The surface this binder covers is a sheet face rich in aromatic and oily side chains, edged by lysines and acids, with part of a helix beside it. It belongs to a ubiquitin-like domain-containing protein from the green alga Coccomyxa. The binder is a nanobody, a single antibody domain that reaches its target mainly through three loops, CDR1, CDR2 and CDR3. Structures and outcomes alike are computed, not measured, and the predictions could be wrong.

Target: MQASEDAGNKWVYVKVKRKKSTFFLHIDLTETILEVKAKLQDLIQKDPKEMKLFREGAELQDSLTLADSKVENGDTLALTFALLDEPNSFEEIDITPHDGVGEE

Starting binder: QVQLVESGGGLVQAGGSLRLSCAASGAISSLYAMTWFRQAPGKEREFVAAVFLRGDYTTYLPSVKGRFTISRDNAKNTVYLQMSSLKPEDTAVYYCGGATSDVFDENSDNHYWGQGTQVTVSS

Backbone model:
């Protein structure tokens, strides 16, 4: 049988940035945003509910997959944390992907 | 412990081709994926391509897709990056990487880096 075996994994590399921190995820596009936060939790030591992820300024929803969220290979996602003294408030996005700001 | 050694960089005219190699040695059975990243002066390190060692899946930065091809030779524990239709904006130091985890930062112990090889594309 000639199988249509292109239903293989949809693994991508995604960069996640917050301020000066840069994280890389090597991840299947069928995983959910919550699962992405869980992987980041292992590295960052923060609860996923204290995280928000953004693509092109739009917040990504925990129950959606990376594919549903239109994440592509090489994308940069923004990460923000909950504010320490305002538990329902989050940081503003602070990343500068691909910019060498500070030259001149 | 994994060692990664890149080679094949150099100076090439725009439109030209180069083939980079990355030889892996040491505890290579721990690797999940082998990767290529690049870094131009004054810029952040940028993902270029990866091959996932389970299932041989490959993935590419969109701007190089169709121009660059990552491949592996399991007998030699070597990964290649065939670069074609090179542009001046491809000028960078190219780093081979080896990941043992599906999440890492650039300075963590769960990702190994080679020394880098310079690619310069002249116009």

Numbering runs sequentially along each chain, so it differs from the usual antibody schemes. In the starting model, the binder's CDR3 lies along the target strand holding F23, F24, L25 and H26. V103 packs on L25 and K39, F104 on F24, and D102 forms a salt bridge with K39. From CDR2, F52 packs on Y13 and H26, while Y57 meets W11. Each candidate below is compared with the running best, which at first is this design.

The first candidate carries two edits, Y32→N in CDR1 and S108→D in CDR3. Neither old residue has a steady contact with the target. The pair is predicted to render the binder neither more nor less potent, so the running best stays. The binder shifts a little: N32 still touches nothing, and D108 only grazes the target's L43. Two positions outside the modelled interface probably have little to lose.

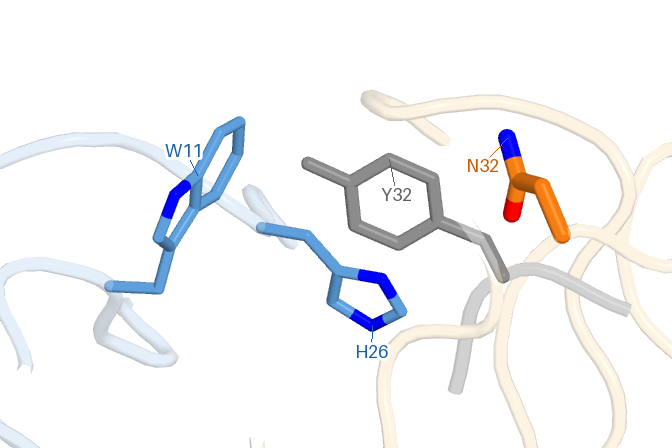
Close-up of Y32→N near the target's W11 and H26, with the old side chain in gray, the new one in orange and the target's residues in blue. In every panel, a dashed line is a polar contact in that particular model; only those that persist from model to model count as bonds in the text.

Next comes V103→D, a single edit in the middle of CDR3, where V103 packs on the target's L25 and K39. According to the prediction, it makes the binder worse at holding the target, and the edit is dropped. The model no longer settles on a reliable placement for D103. A likely reason is that a small oily side chain suits this largely oily patch, while a charged one pays a price for being buried there.

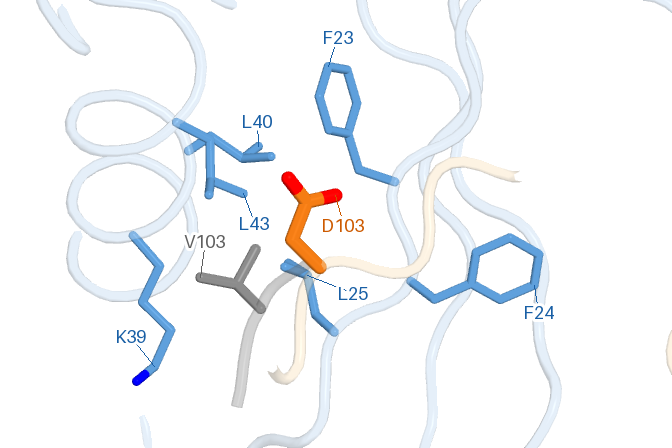
Close-up of V103→D, with the target's F23, F24, L25, K39, L40 and L43.

The next candidate is F52→K in CDR2. The old phenylalanine packs on the target's Y13 and H26. With this edit alone, the predicted hold of the binder on the target tightens by a large margin, and K52 joins the running best. The binder shifts, and K52 now lies against W11. CDR1 comes into play too: Y32 hydrogen-bonds to W11, A33 packs on W11, and T35 packs on H26. The gain may owe as much to these new neighbors as to the lysine itself, whose long chain can lie along an aromatic ring.

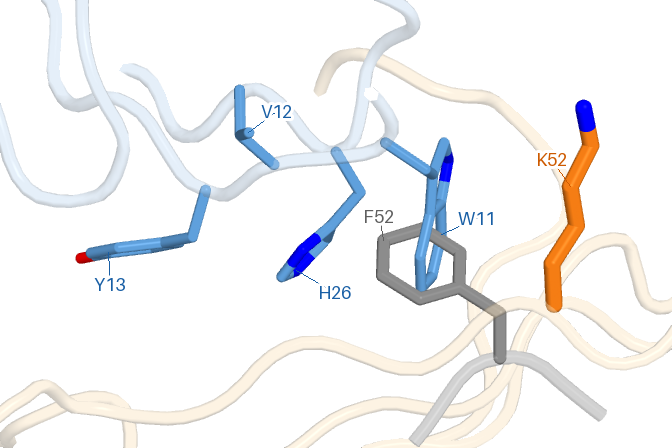
Close-up of F52→K, with the target's W11, V12, Y13 and H26.

A33→P tests CDR1, where the small A33 packs on W11. The predicted binding outlook is negative, and A33 stays. P33 touches both W11 and H26, yet the binder shifts, Y32 loses its hydrogen bond to W11, and T59 no longer packs on V12. Proline is rigid, so it may keep the loop from settling as well as before.

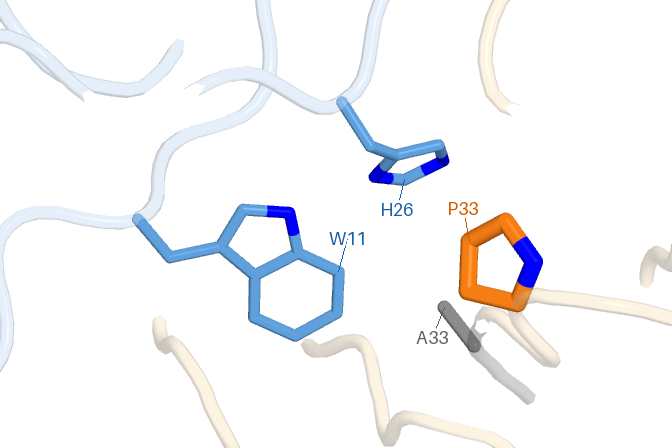
Close-up of A33→P, with the target's W11 and H26.

Three edits come together here: A50→G and T59→D in and beside CDR2, and D105→S in CDR3. A50 packs on W11, T59 packs on W11 and V12 and hydrogen-bonds to N73, and D105 packs on F23. The trio is predicted to render the binder far less potent, and it is set aside. No reliable interface emerges from the model, so the contacts cannot say which edit does the damage. Trading threonine for a charged residue among oily neighbors is one plausible cause.

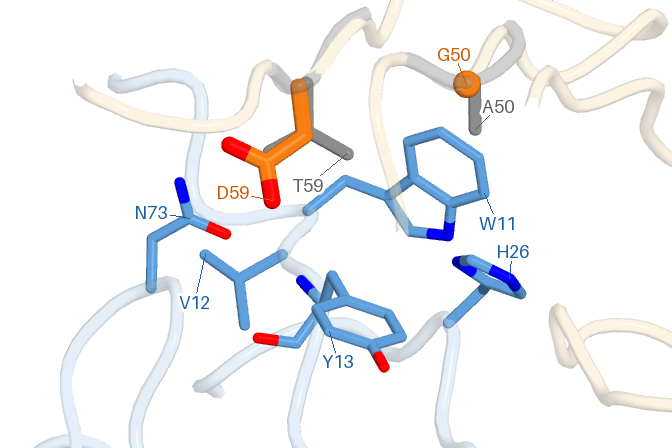
Close-up of T59→D and A50→G, laid onto the earlier design's pose, with the target's W11, V12, Y13, H26 and N73.

The next candidate pairs A33→D with F104→W. A33 packs on W11. F104, in CDR3, packs on F24 and H26, and its backbone pairs with that of F24. According to the prediction, the two edits make the binder no better or worse at holding the target, so the running best is unchanged. D33 gains a hydrogen bond to H26, but W104 no longer packs on H26, and Y32 loses its hydrogen bond to W11. Gains and losses appear to cancel.

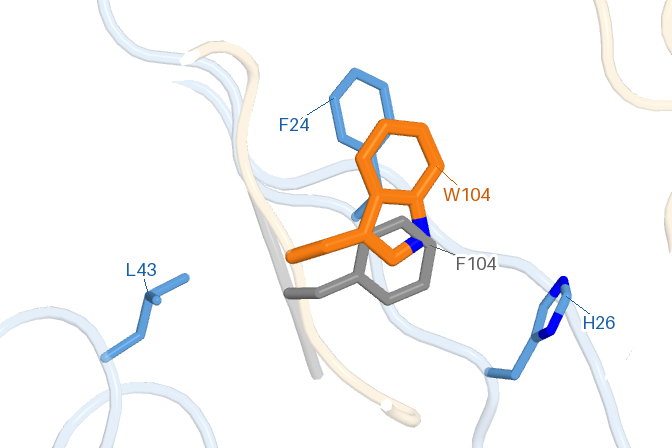
Close-up of F104→W, with the target's F24, H26 and L43.

N110→W is a single edit near the end of CDR3, where N110 only grazes L43. With it, the predicted hold of the binder on the target is about unchanged, and N110 stays. W110 does pack on L43, as a large oily ring might. Elsewhere, though, Y32 loses its hydrogen bond to W11, and F47 lets go of H26, which probably offsets the new contact.

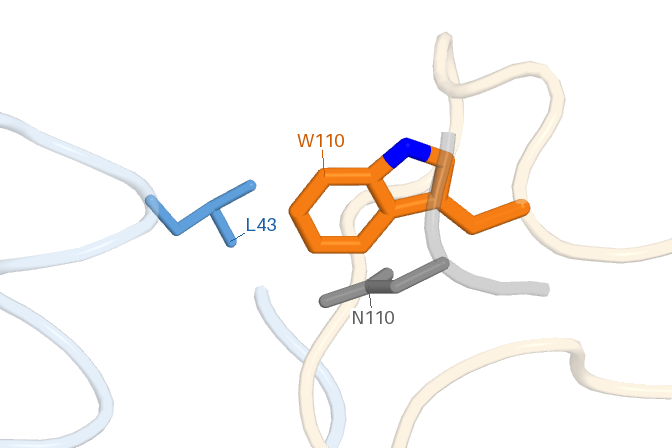
Close-up of N110→W, with the target's L43.

Now three CDR3 edits at once: D102→I, F104→S and D105→I. D102 forms a salt bridge with K39, though it also sits near the like-charged E31. F104 packs on F24 and H26, and D105 packs on F23. The predicted binding outlook is neutral, and none of the three is kept. I102 swaps the salt bridge for oily contact with I27 and K39, S104 keeps only its backbone pairing, and I105 adds L43 to F23. The oily gains may make up for the lost charge pair and ring.

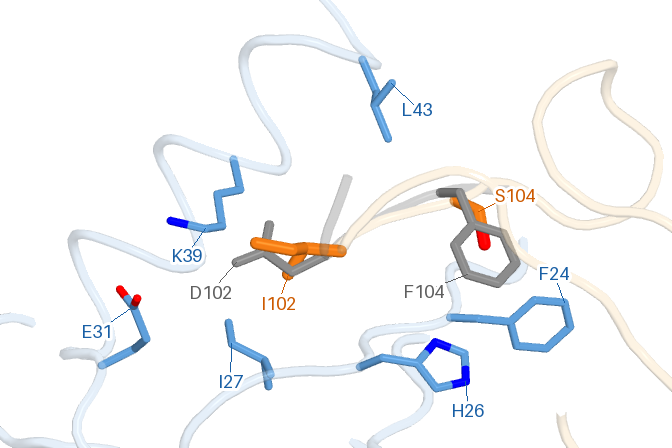
Close-up of D102→I and F104→S, with the target's F24, H26, I27, E31, K39 and L43.

A related candidate joins D102→I to F104→M, leaving D105 alone. The old residues make the same contacts as before: D102 with K39, F104 with F24 and H26. This pair is predicted to render the binder less potent, and the running best stands. I102 still packs on K39 but without a salt bridge, and M104 keeps its backbone pairing while its side chain loses both partners. Here there is no I105 reaching L43, which may be why the losses show.

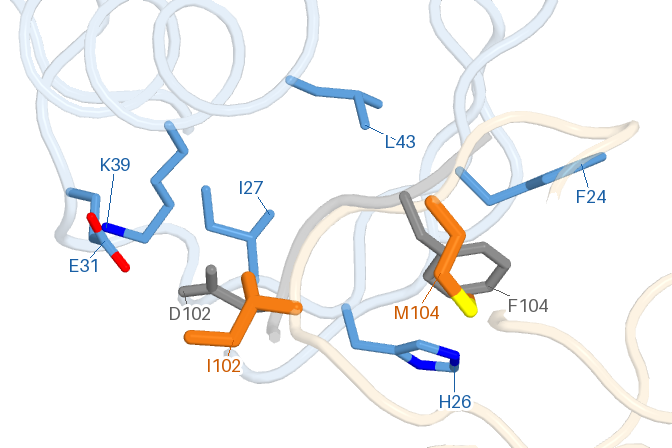
Close-up of D102→I and F104→M, with the target's F24, H26, I27, E31, K39 and L43.

The next candidate combines V51→L and D56→N in CDR2 with D102→I in CDR3. V51 only brushes W11, D56 touches nothing steadily, and D102 holds K39. According to the prediction, the three together make the binder worse at holding the target, and they are not carried forward. L51 and N56 behave like the residues they replace, while I102 again loses the salt bridge. That loss is the likeliest reason, though the edits are not tested apart.

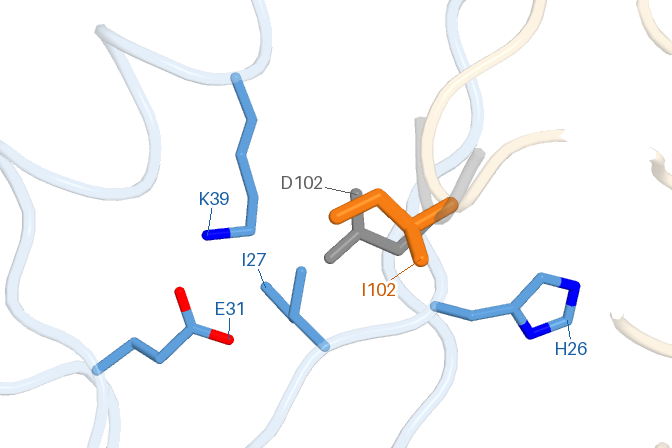
Close-up of D102→I, with the target's H26, I27, E31 and K39.

Three polar CDR3 positions change next: E106→Y, S108→N and N110→K. E106 packs on F24, while S108 and N110 only graze L43. With these edits, the predicted hold of the binder is about unchanged, so the old residues remain. Y106 keeps F24, N108 still grazes L43, and K110 packs on it. Meanwhile F37 loses F24 and F47 loses H26, so contact seems to be traded and not added.

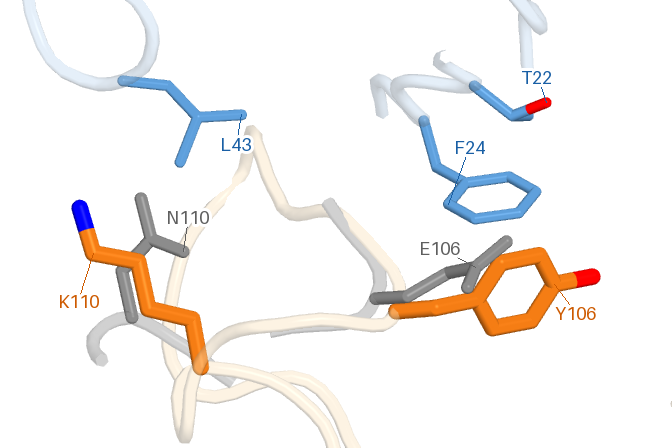
Close-up of E106→Y and N110→K, with the target's T22, F24 and L43.

V51→L returns, now with D102→L. V51 brushes W11, and D102 has its salt bridge with K39. The predicted binding outlook is negative, and both edits are dropped. L51 changes little. L102 packs on H26 but no longer touches K39, and Y32 loses its hydrogen bond to W11. A neutral side chain cannot pair with the lysine's charge, which probably contributes.

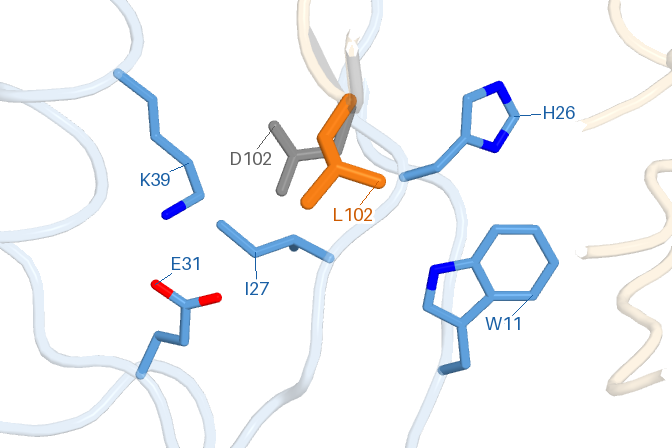
Close-up of D102→L, with the target's W11, H26, I27, E31 and K39.

F104→Y and D105→R are neighbors in CDR3. F104 packs on F24 and H26, and D105 on F23. The pair is predicted to render the binder more potent, and both edits enter the running best. Y104 keeps the ring contacts and adds a hydrogen bond to H26. R105 keeps F23, packs on L43 and hydrogen-bonds to its backbone. The longer, polar arginine probably helps by reaching further, but the two edits cannot be separated here.

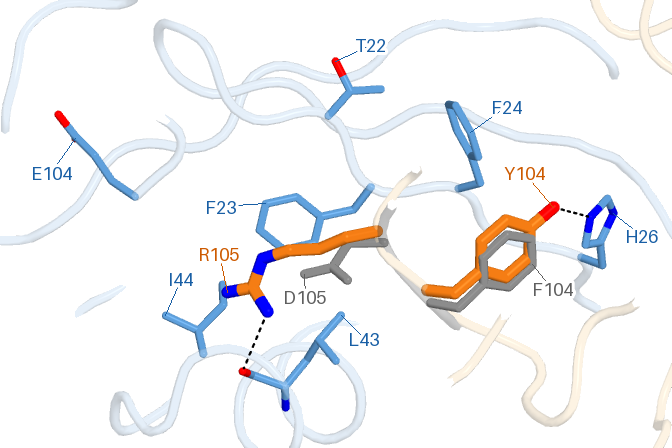
Close-up of F104→Y and D105→R, with the target's F23, F24, H26 and L43 among the residues drawn.

The next candidate joins Y32→N to K52→F, which restores the starting residue at 52. Y32 now packs on W11 and hydrogen-bonds to it and to the backbone of H26, while K52 packs on W11. According to the prediction, the pair makes the binder far worse at holding the target, so Y32 and K52 stay. F52 packs on W11 and H26, but N32 touches nothing steadily, and A33, A50 and T59 all lose W11. Asparagine is probably too small to replace the tyrosine's ring.

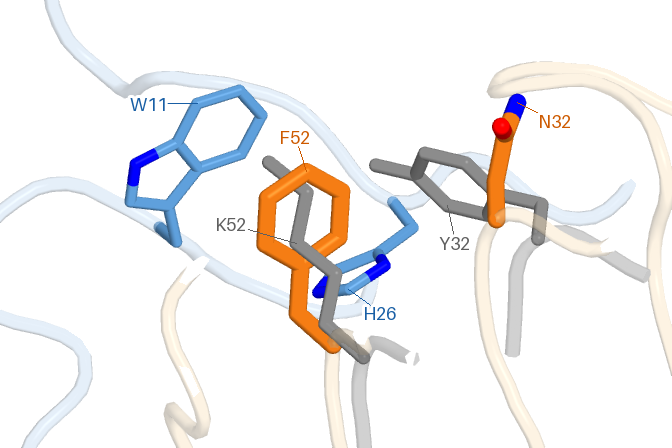
Close-up of K52→F and Y32→N, with the target's W11 and H26.

D102→I, Y104→L and E106→L make CDR3 oilier. D102 pairs with K39, Y104 packs on F24 and H26 and hydrogen-bonds to H26, and E106 packs on F24. With all three, the predicted hold of the binder on the target loosens greatly, and the running best is kept. The model gives no trustworthy placement for the new residues. Two acids and an aromatic ring vanish at once, which may leave too little polar pairing, but no single edit can be blamed.

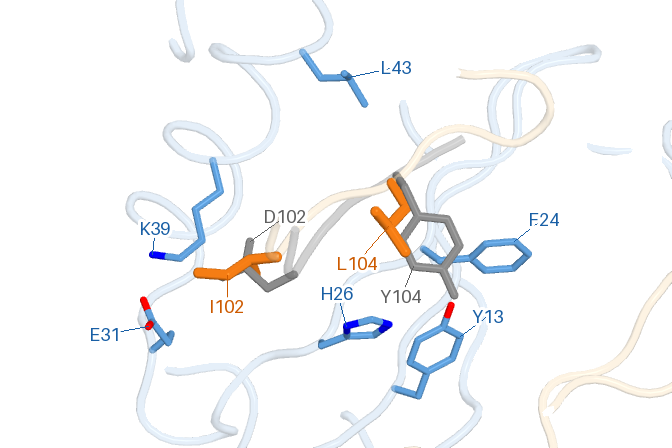
Close-up of D102→I and Y104→L, with the target's Y13, F24, H26, E31, K39 and L43.

The next three edits are D102→E, Y104→F and H111→I, all in CDR3. D102 and Y104 have the contacts just described, and H111 has no steady one. The predicted binding outlook is positive, and all three are carried forward. E102 keeps its backbone pairing with H26 and its packing on K39, though the model no longer shows the salt bridge. F104 keeps both ring contacts but gives up the hydrogen bond, and I111 still touches nothing. Y32, T35 and A50 each gain contact with H26, which may help, but the contacts do not fully explain the gain.

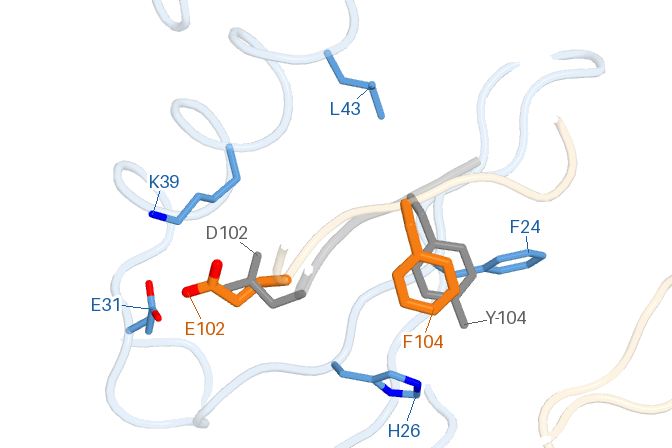
Close-up of D102→E and Y104→F, with the target's F24, H26, E31, K39 and L43.

Y32→F and A50→V come next. Y32 packs on W11 and H26 and hydrogen-bonds to W11 and to the backbone of H26, while A50 packs on the same two residues. The pair is predicted to render the binder less potent, and neither edit is kept. F32 packs only on W11, and V50 holds A50's contacts. K52 also loses a salt bridge with D28. Phenylalanine has no hydroxyl, so it cannot make the tyrosine's hydrogen bonds, a likely part of the cost.

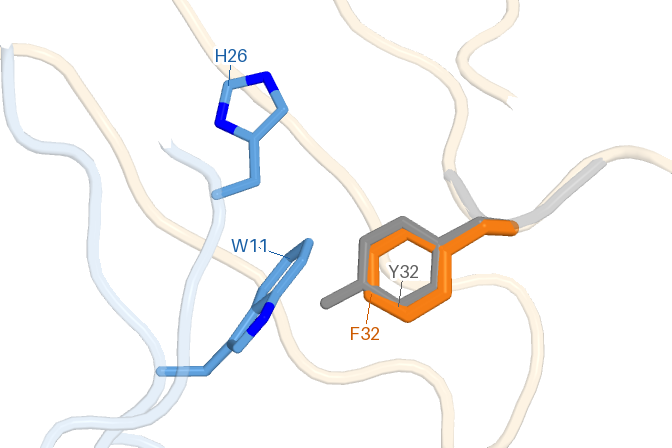
Close-up of Y32→F, with the old binder laid onto the new pose and the target's W11 and H26.

The next candidate pairs K52→L with R105→G. K52 packs on W11 and forms a salt bridge with D28, and R105 packs on F23 and L43. According to the prediction, the two edits make the binder worse at holding the target, and the running best stands. L52 still packs on W11 but has no charge to offer D28, and G105, with no side chain, merely grazes its neighbors. Both losses probably matter, in unknown shares.

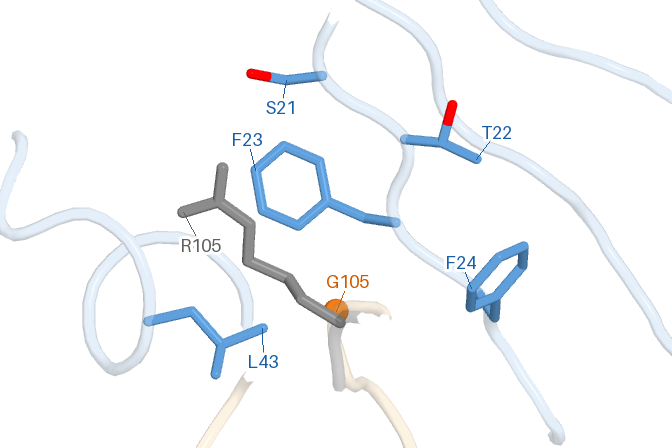
Close-up of R105→G, with the target's S21, T22, F23, F24 and L43.

The overall best is therefore the candidate that brought in E102, F104 and I111. It differs from the starting binder by F52→K, D102→E, D105→R and H111→I, and is predicted to bind far better.

Final binder: QVQLVESGGGLVQAGGSLRLSCAASGAISSLYAMTWFRQAPGKEREFVAAVKLRGDYTTYLPSVKGRFTISRDNAKNTVYLQMSSLKPEDTAVYYCGGATSEVFRENSDNIYWGQGTQVTVSS

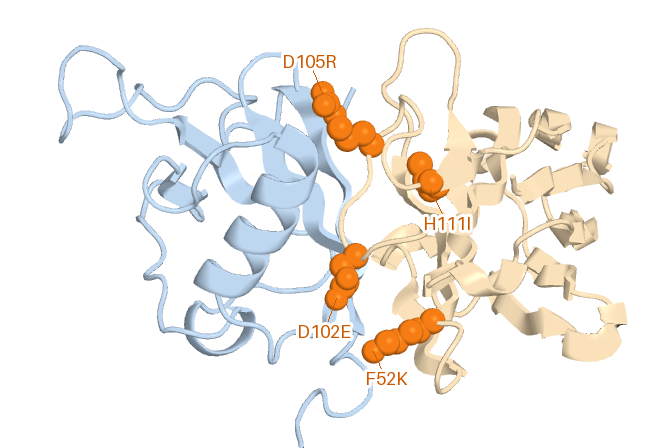
The whole final complex, with the target in pale blue, the binder in pale orange, and the side chains that differ from the start as orange spheres.

What does this target want from a binder? The predictions favor a CDR3 that runs along the F24 and H26 strand. Position 103 should be small and oily: aspartate fails there as a single edit. An aromatic ring at 104 suits F24 and H26. Phenylalanine and tyrosine both appear in improved designs, and tryptophan is tolerated, while leucine and methionine appear only in weaker combinations. Serine passes once, alongside other edits.

At 102, an acid near K39 looks safest. Oily replacements do worse in every combination but one, which is merely neutral. At 105, arginine reaches F23 and L43. Isoleucine is tolerated in company, while serine and glycine appear only in losing sets.

Around W11 and H26, the clearest lesson is lysine at 52, which beats phenylalanine as a single edit and can also pair with D28. Once K52 is in place, tyrosine at 32 offers both a ring and hydrogen bonds, and the candidates that replace it fare worse, though always with a second edit. Position 33 is best left small and free of proline, although aspartate is tolerated in one pair. Positions 108 and 110, at the edge near L43, accept several side chains with little predicted effect. The main things to avoid are a buried charge at 103, a rigid residue at 33, and the wholesale replacement of CDR3's polar residues with oily ones.